# Side-chain swaps in a nanobody against a Bosea GntR family regulator

Target, a DNA-binding GntR family transcriptional regulator from Bosea: MTVDIAGSDTRQLRQLVRSRNDVIFEIVRDRICLREYDEGHVIHETALATEFRVSRTPIRQVLQRLVYEQLAETRNGVGTIVSYVGPQSADMLRFRIGLTRLIADLIPLQLPSTLGSDYARLQALAGLLKPESSLKEAWDVWRTHHEVRNALIGDEALRQMDDTIFFRTARSWIDWLKREPMAMHALLVEEIAAVVGQATALSAPELFRLHATHLERMLARYGAQDSK

Starting nanobody (VHH): QVQLVESGGGLVQAGGSLRLSCVVSGSIVGSNYLGWYRQAPGKQRELVAAINSSGNTNYVDSVKGRFTISKDNAKKTVYLQMNSLKPEDTADYFCNLLAYSFSREDVWGQGTQVTVSS

Predicted complex (target, then binder):
């Protein structure tokens, strides 16, 4: 087995094992984002511990992380509840757009050698979407595309800010997907196809500027009904 | 901890058929998006077909109409039926997950060799 491997094989050799808590966290986070746990929903420690067949300690750690990341909040006498997005959701989307453009100004020009294979996978994943596809199938494309872009950010603090704001604004995106699923599928495919069509010409800053432009178009089309 | 075991490769004459199998074992978290990839000598691995949890499929142009991806959930197996094989289809064939969260665990099996003679 040689150690002189093309860039994609390096990822295989450095595979990281995710902890049980990380897996549980991601599942519960996605339930919040998909509105399976809607705003104000009480997240019960004992129910989750039973479901995942773990003690209450790892569940408590997951809930504390959700609170820290502002997807949930502690309420005296009630426990942990799903946070409210509130009437300021359009402002958070505008903030996310601005952050995305600022990230473009801060990241290096070069793309990793693995980006082409990541986008080929994304294009295939998006091409599987049909009118009858579930919200989760479209969410998986949207979240996966975020993860590919987020990995381009070198600074850990900036990467965490980008990740946090993505998940905090996810419920607005899911609401748009529920209203017009075919149009939202088309927008997902359009963004990915634009990157694939320009893959040899784009820099990492340009990928982030393209995404910011796509977010602006979504907000303009769907966000006009917000109370601002 | 996902394990993927490919089988069904071999030597076949042009115009012939083969059916590849990918047995999936272990725990899969999130979506079950699977694809067949191939790698010819000296070339990069490329996706040729994909299937999602709902059974929807997607193919690259070079194999459309000749290859069919399918699955059997009871056997935890994904198949690639390859018809009208051409020498250009000669490669090592691999199955793997598509979604980025799953591909961060990037586990490749040994693959299965397909050789198409003229």
């Amino acid at each position: 087995m040689t150690v002189d491997i093309a860039g994609s094989d390096t990822r295989q050799l450095r595979q990281l094992v995710r902890s049980r808590n990380d897996v549980i966290f991601e599942i519960v986070r996605d339930r919040i984002c998909l509105r399976e746990y809607d705003e104000g929903h009480v997240i019960h420690e004992t129910a989750l511990a039973t479901e995942f067949r773990v003690s209450r300690t790892p569940i408590r750690q997951v809930l504390q992380r959700l609170v820290y990341e502002q997807l949930a909040e502690t309420r005296n006498g009630v426990g942990t509840i799903v946070s409210y997005v509130g009437p300021q959701s359009a402002d958070m989307l505008r903030f996310r757009i601005g952050l995305t453009r600022l990230i473009a100004d801060l990241i290096p020009l070069q793309l990793p050698s693995t980006l082409g294979s990541d986008y080929a996978r994304l294009q295939a994943l998006a091409g599987l979407l049909k009118p009858e596809s579930s919200l989760k199938e479209a969410w998986d494309v949207w979240r996966t595309h975020h993860e590919v872009r987020n990995a381009l950010i070198g600074d850990e603090a900036l990467r965490q800010m980008d990740d946090t704001i993505f998940f905090r604004t996810a419920r607005s995106w899911i609401d748009w997907l529920k209203r017009e699923p075919m149009a939202m599928h088309a927008l997902l495919v359009e963004e990915i196809a634009a990157v694939v069509g320009q893959a040899t010409a784009l820099s990492a800053p340009e990928l982030f500027r393209l995404h910011a432009t796509h977010l602006e178009r979504m907000l303009a089309r769907y966000g006009a009904q917000d109370s601002k | 901890q996902v394990q993927l075991v490919e089988s069904g490769g071999g030597l076949v004459q042009a115009g012939g058929s083969l059916r590849l199998s990918c047995v999936v074992s272990g725990s899969i978290v999130g979506s079950n998006y699977l694809g067949w990839y191939r790698q010819a000598p000296g070339k990069q691995r490329e996706l040729v077909a994909a299937i999602n949890s709902s059974g929807n499929t997607n193919y690259v142009d070079s194999v459309k109409g000749r290859f069919t991806i399918s699955k059997d959930n009871a056997k935890k197996t994904v198949y690639l039926q390859m018809n009208s094989l051409k020498p250009e289809d000669t490669a090592d064939y691999f199955c793997n997950l598509l979604a980025y969260s799953f591909s961060r665990e990037d586990v490749w099996g040994q693959g299965t060799q397909v050789t198409v003679s003229s």

The site is largely helical. Initially, binder Tyr33, Asn52, Asn58 and Leu98 cover a hydrophobic patch formed by target Leu125 and Leu128, while polar side chains engage target Arg121, Glu137 and Asp140. Binder Val29 rests on target Val23 and Ile27. Numbering is sequential along each chain and follows no antibody scheme.

All structures and binding outcomes here are computed predictions, not measurements. Each round modifies the best design so far, called the parent.

## Round 1: p.Tyr33Phe/p.Tyr100Pro

CDR1 Tyr33 touches target Leu125 and hydrogen-bonds to Asp140; CDR3 Tyr100 has no stable contact. The predicted call on this pair is worse. The variant cannot be placed confidently on the target, so contacts offer no explanation, although proline may distort CDR3. The parent stays.

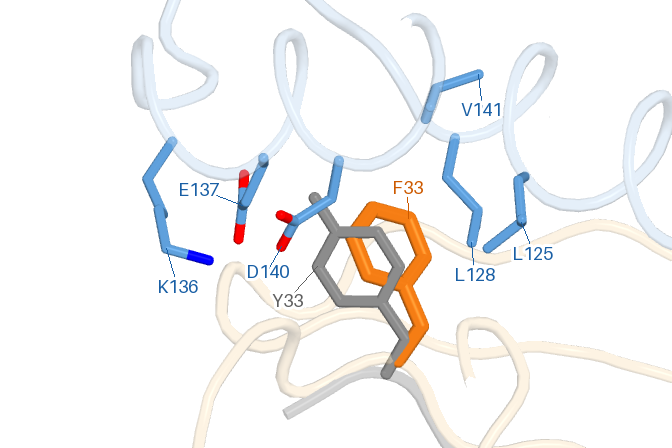
The p.Tyr33Phe swap near target Leu125 and Asp140, with the old side chain gray, the new one orange and target residues blue. The close-ups each come from a single predicted structure, whose polar contacts are dashed; the discussion ignores those that don't recur across predictions.

## Round 2: p.Phe102Tyr/p.Ser103Gln

Neither Phe102 nor Ser103, both in CDR3, touches the target consistently. The variant is predicted to bind more tightly than the parent and replaces it. In a shifted pose, Gln103 meets target Leu16, Tyr102 has no steady partner, and binder Asp106 loses its salt bridge to target Arg121. Glutamine's longer reach may help, but neither swap is isolated.

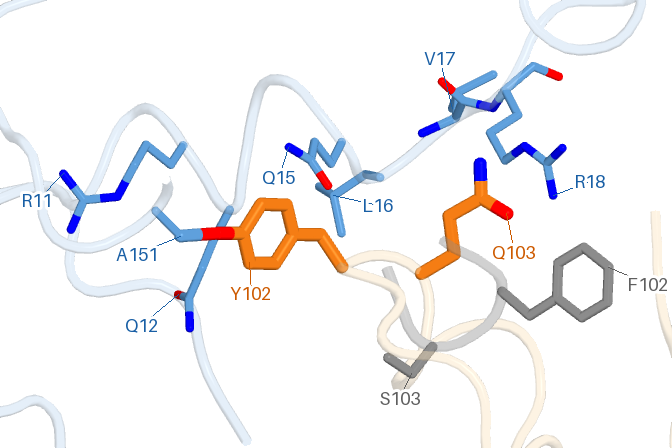
The p.Phe102Tyr/p.Ser103Gln swaps near target Leu16 and Arg18, with the old binder superposed on the new pose.

## Round 3: p.Tyr33Phe

Binder Tyr33 lies against target Leu125 and Leu128 and hydrogen-bonds to Asp140. With the hydroxyl removed, computed affinity is maintained, and the parent stays. Phe33 keeps both leucines and adds target Glu137 and Val141 as the pose moves. This packing may offset two lost hydrogen bonds: tyrosine's own, and that from binder Asn56 to the target Leu128 backbone.

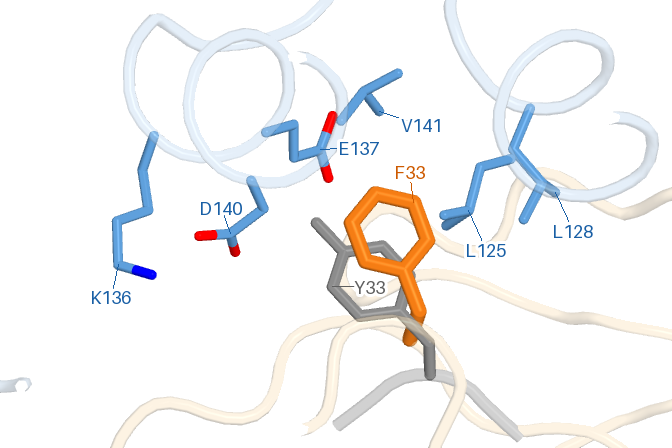
The p.Tyr33Phe swap among target Leu125, Leu128, Glu137 and Val141.

## Round 4: p.Ser54Thr

CDR2 Ser54 hydrogen-bonds to target Glu137. Under this swap, the modelled interface becomes neither stronger nor weaker. Thr54 keeps the bond, presumably because it also offers a hydroxyl to the carboxylate. The swap is not retained.

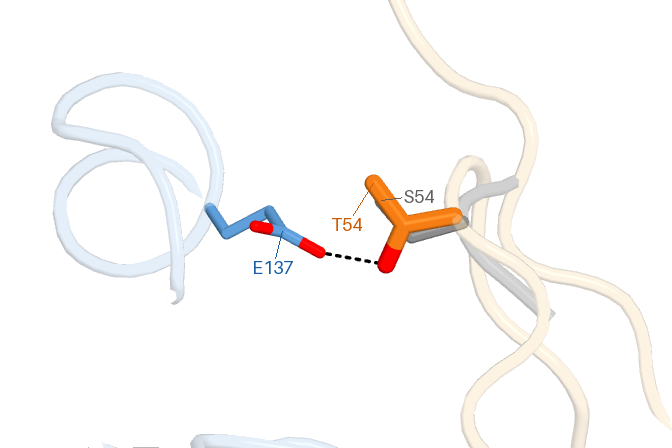
The p.Ser54Thr swap beside target Glu137.

## Round 5: p.Ser54Asn/p.Tyr102Trp

Binder Ser54 bonds to target Glu137, while binder Tyr102 lacks a steady partner. With these swaps, the binder is expected to hold the target less firmly, and both are dropped. Asn54 preserves the bond, and Trp102 only grazes target Glu26. The cost may lie in a pose change that breaks the binder Asn56 bond to target Leu128 and separates binder Tyr100 from target Thr144.

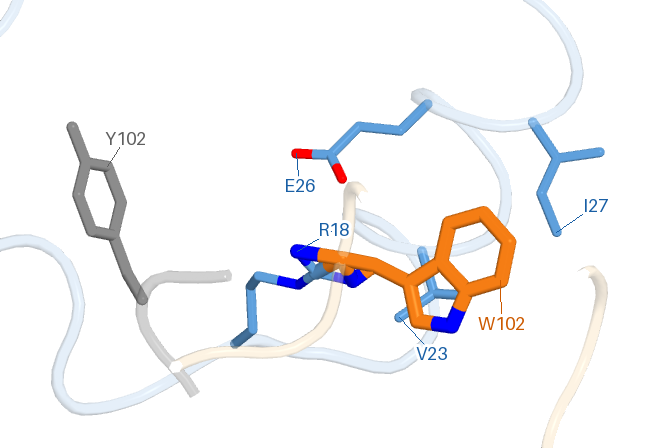
The p.Tyr102Trp swap near target Glu26 and Ile27, with the old binder superposed on the new pose.

## Round 6: p.Ser53Asn/p.Tyr100His

CDR2 Ser53 brushes target Glu137, and binder Tyr100 rests on target Thr144. So modified, the binder is predicted to bind as before, and the parent stays. The pose shifts, leaving Asn53 without stable contact and His100 just reaching target Arg143. Both side chains seem peripheral in this parent.

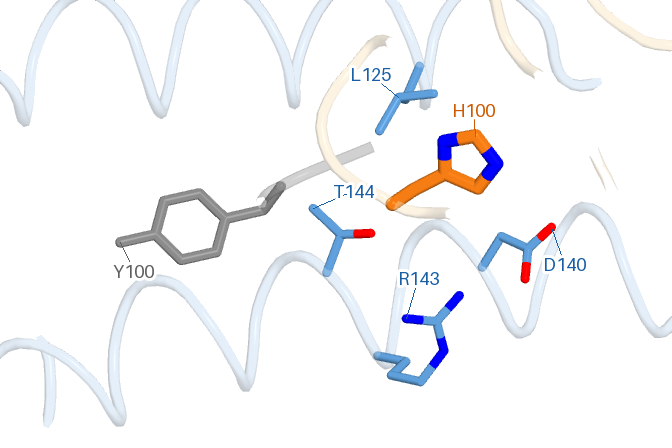
The p.Tyr100His swap near target Arg143 and Thr144, with the old binder superposed on the new pose.

## Round 7: p.Asn58Ala

CDR2 Asn58 sits against target Gly127 and Leu128. The computed call on alanine is worse, so asparagine stays. In the altered pose, Ala58 reaches only Leu128, suggesting that a methyl group covers too little of this helix.

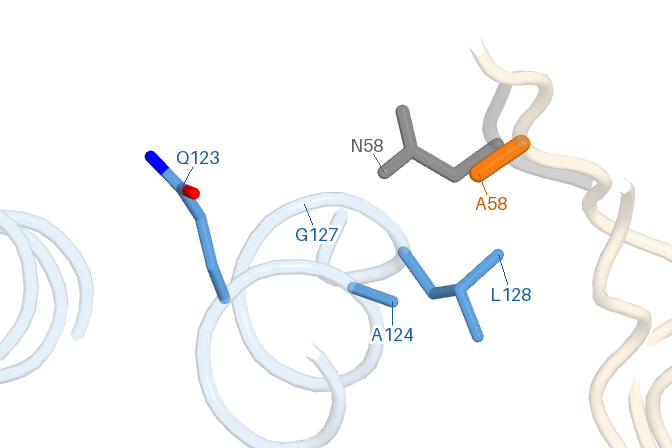
The p.Asn58Ala swap beside target Gly127 and Leu128.

## Round 8: p.Asn58Ile

Isoleucine now replaces binder Asn58 against target Gly127 and Leu128. The modelled complex is about as tight as that of the parent, which stays. Ile58 keeps both contacts and adds target Ala124, while the pose shifts and binder Asn52 loses a hydrogen bond to target Glu137. Taken with alanine, this suggests that size matters more than polarity here.

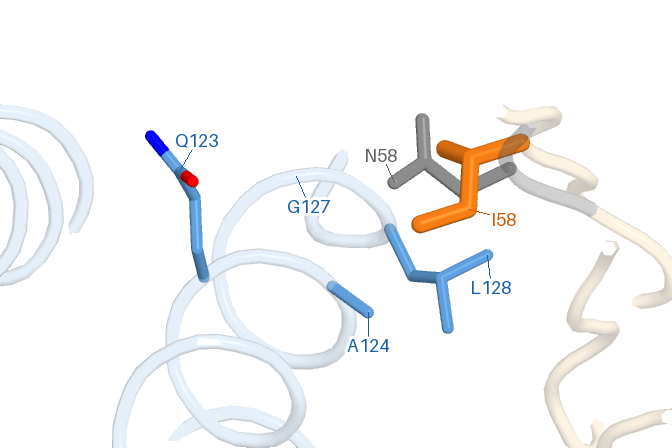
The p.Asn58Ile swap beside target Ala124, Gly127 and Leu128.

## Round 9: p.Tyr100Trp/p.Ser101Thr

In CDR3, Tyr100 contacts target Thr144, and Ser101 has no regular partner. Predicted affinity is maintained, and neither swap is kept. The repositioned Trp100 bonds to target Arg143 through its backbone, while Thr101 makes only glancing contacts. Loss of the binder Asn56 bond to target Leu128 may cancel any gain.

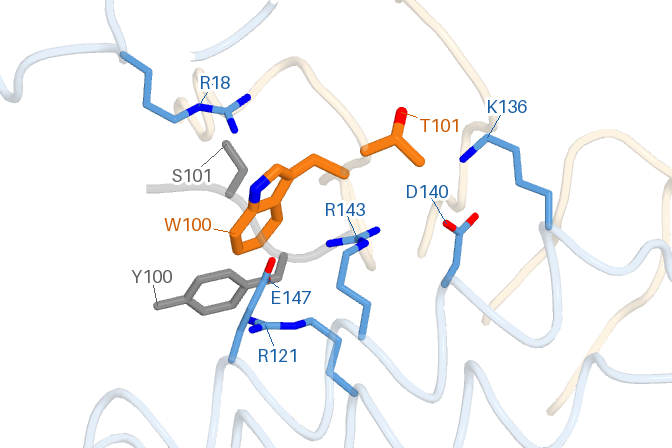
The p.Tyr100Trp/p.Ser101Thr swaps near target Lys136 and Arg143, with the old binder superposed on the new pose.

## Round 10: p.Tyr33Leu/p.Tyr100Gly

Binder Tyr33 engages target Leu125, Leu128 and Asp140; binder Tyr100 touches target Thr144. Under these swaps, the interface is predicted to weaken, so the parent stays. Leu33 retains only Leu125, Gly100 hardly meets the target, and the shifted CDR2 loses contacts with target Glu137 and Gly127. Poorer coverage of the leucine patch or a more flexible CDR3 could be responsible.

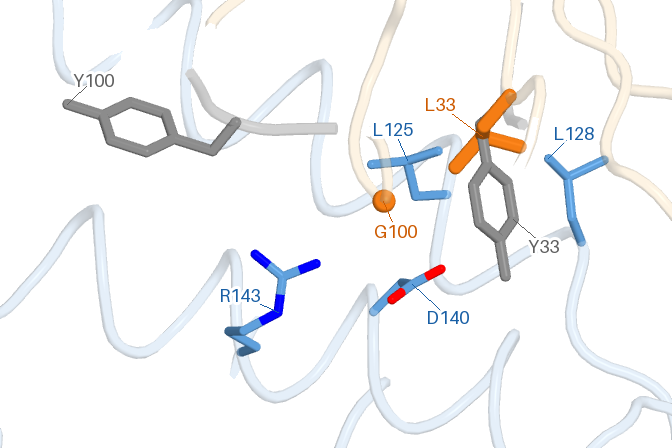
The p.Tyr33Leu/p.Tyr100Gly swaps near target Leu125 and Asp140, with the old binder superposed on the new pose.

## Round 11: p.Tyr33Phe/p.Ala99Val

Binder Tyr33 spans the leucine patch and bonds to target Asp140; CDR3 Ala99 grazes target Arg121. With this pair, the binder is predicted to hold the target more firmly and becomes the parent. Phe33 keeps both leucines, and the new pose brings binder Ser31 against target Asp140. Because p.Tyr33Phe alone is neutral, valine appears to make the difference, at least alongside Phe33. It has no steady contact here, so it may act by shaping the loop.

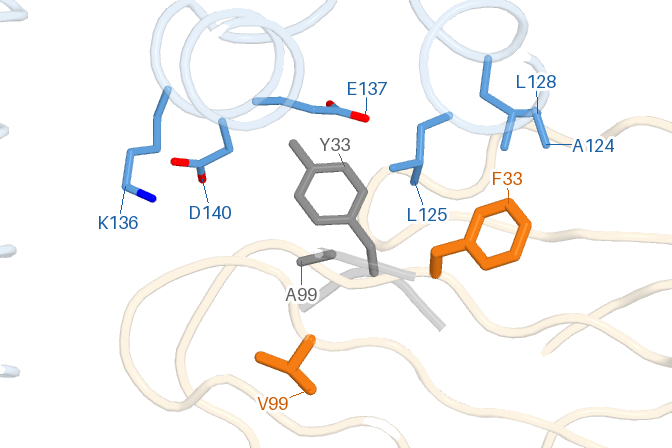
The p.Tyr33Phe/p.Ala99Val swaps near target Leu125, Leu128 and Asp140.

## Round 12: p.Tyr102Lys/p.Asp106Ser

Binder Tyr102 now touches target Glu26 and hydrogen-bonds to Asp30 and, through its own backbone, Arg18. CDR3 Asp106 has no stable contact. The edited binder is expected to bind as before and is not adopted. As the pose shifts, Lys102 meets target Glu147, hydrogen-bonds to Asn150 and forms a salt bridge with Asp163, apparently trading one acidic patch for another.

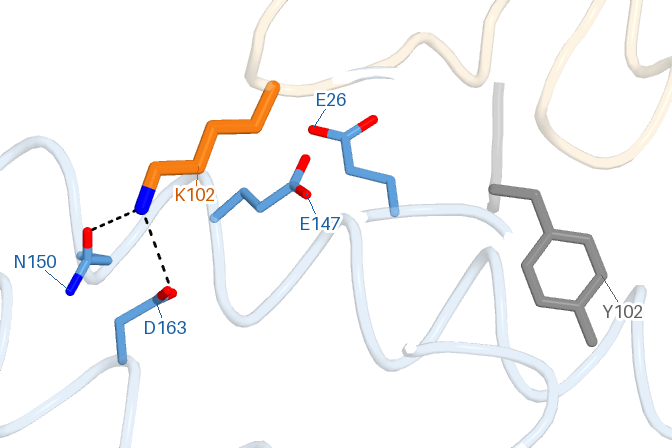
The p.Tyr102Lys swap near target Glu147, Asn150 and Asp163, with the old binder superposed on the new pose.

## Round 13: p.Tyr100Phe

Binder Tyr100 bonds to target Arg143 through its backbone. The predicted call is better, and Phe100 is carried forward. Its own contact with target Arg121 is faint. Elsewhere, binder Ser101 bonds to target Arg143, framework Gln44 bonds to target Ser113, and binder Asn58 reaches target Ala124. Removing the hydroxyl probably helps indirectly, by letting other residues settle.

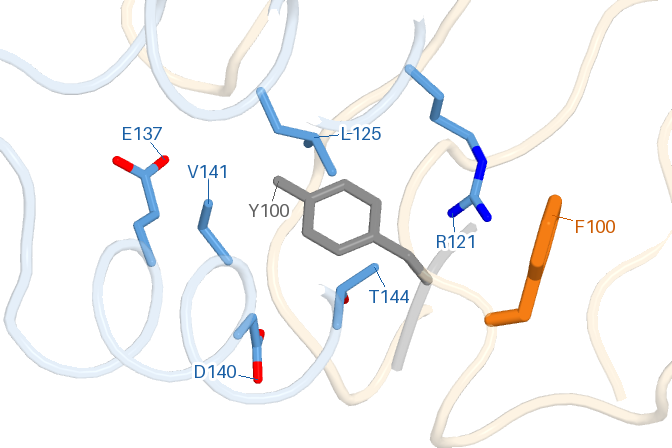
The p.Tyr100Phe swap near target Arg121, Leu125 and Thr144.

## Round 14: p.Ser31Thr/p.Phe33Met

CDR1 Ser31 hydrogen-bonds to target Asp140 and the Lys136 backbone; binder Phe33 nestles among target Leu125, Leu128, Glu137 and Val141. The modelled complex is far less tight than that of the parent, which stays. Thr31 loses the bonds, and Met33 keeps only Leu125 and Glu137. Threonine's extra methyl may fit poorly, and methionine lacks the ring's broad face, but their effects cannot be separated.

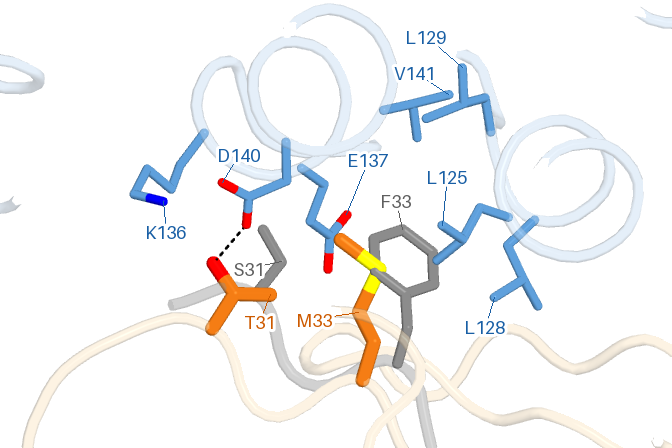
The p.Ser31Thr/p.Phe33Met swaps near target Leu125, Lys136 and Asp140.

## Round 15: p.Ser31Ala/p.Phe33Glu

Again, binder Ser31 starts bonded to target Lys136 and Asp140, with binder Phe33 on the leucine patch. Computed affinity worsens greatly, and the pair is dropped. Ala31 has no steady contact, while Glu33 touches target Leu125 but lies near acidic Glu137 and Asp140. Charge repulsion and the missing hydroxyl plausibly drive the pose change, which also breaks bonds to target Ser113 and Arg121.

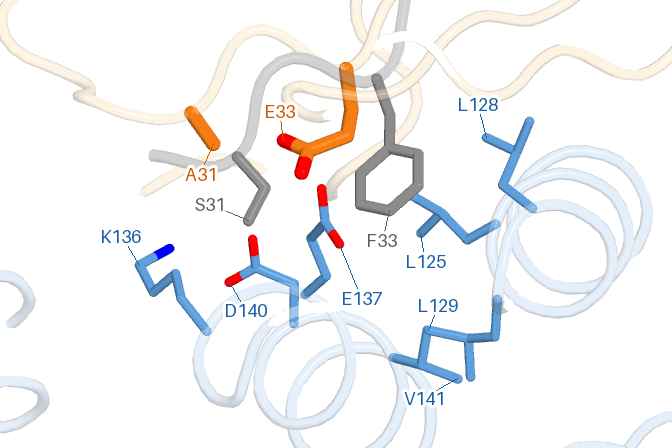
The p.Ser31Ala/p.Phe33Glu swaps near target Leu125, Glu137 and Asp140.

## Round 16: p.Ile51Pro/p.Val99Ile

CDR2 Ile51 skims target Leu128, and binder Val99 now lies against target Leu125 and Asp140. Under these swaps, the predicted interface becomes far weaker, and the parent stays. No reliable pose emerges to explain the loss. Proline, which lacks a backbone amide hydrogen, may disrupt the strand leading into CDR2.

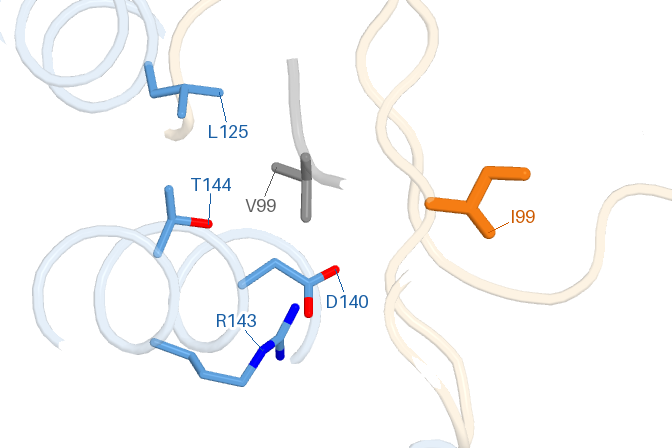
The p.Val99Ile swap near target Leu125 and Asp140, with the variant superposed on the parent's pose.

## Round 17: p.Ile51Val/p.Val99Ile

Binder Ile51 again starts at the edge of target Leu128, and binder Val99 on target Leu125 and Asp140. With this pair, the binder is expected to hold the target about as firmly, so the parent stays. Val51 and Ile99 reproduce those contacts, pointing to proline as the likely problem in round 16.

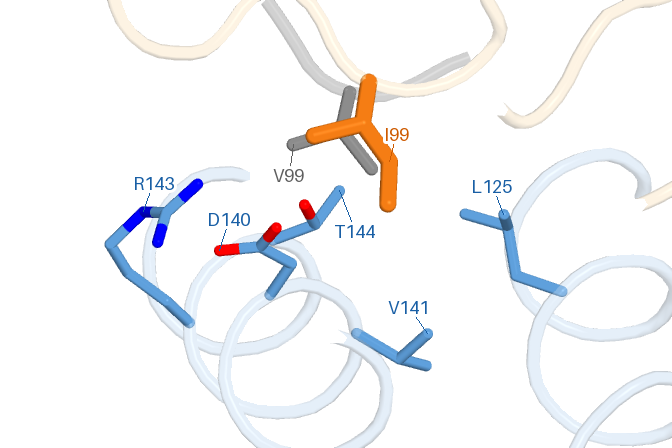
The p.Val99Ile swap near target Leu125, Asp140 and Val141.

## Final design: p.Tyr33Phe/p.Ala99Val/p.Tyr100Phe/p.Phe102Tyr/p.Ser103Gln

The best design combines the swaps of rounds 2, 11 and 13. It has a confidently modelled interface and is predicted to bind far better than the starting nanobody.

Final sequence: QVQLVESGGGLVQAGGSLRLSCVVSGSIVGSNFLGWYRQAPGKQRELVAAINSSGNTNYVDSVKGRFTISKDNAKKTVYLQMNSLKPEDTADYFCNLLVFSYQREDVWGQGTQVTVSS

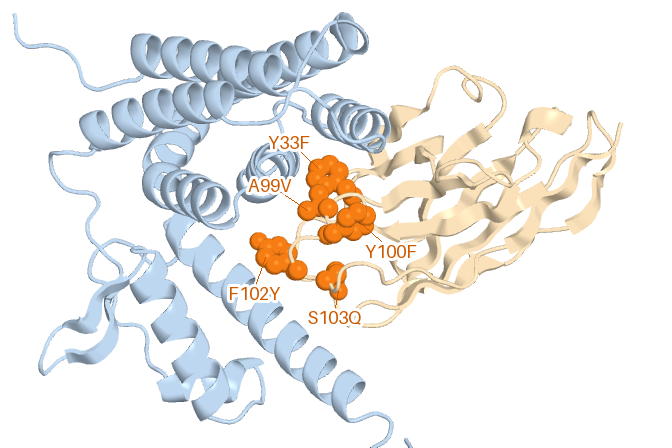
The final complex, with the target pale blue, the binder pale orange and side chains that differ from the start as orange spheres.

## What the target wants from a binder

The predictions favor hydrophobic cover for target Leu125 and Leu128: an aromatic ring at binder position 33, Leu98, valine or isoleucine at 99, and a side chain larger than alanine at 58. At binder position 100, phenylalanine is preferred to tyrosine despite little direct contact.

Around this core, the models favor hydroxyl groups facing charged residues. Binder Ser31 bonds to target Asp140 and the Lys136 backbone, binder Ser53 to target Glu137, binder Ser101 to target Arg143 and Glu147, and binder Tyr102 to target Asp30 and Lys136.

The predictions disfavor alanine at binder position 58 and proline at 51. Evidence from paired swaps also cautions against replacing Ser31, putting a nonaromatic or acidic residue at 33, or using proline or glycine at 100.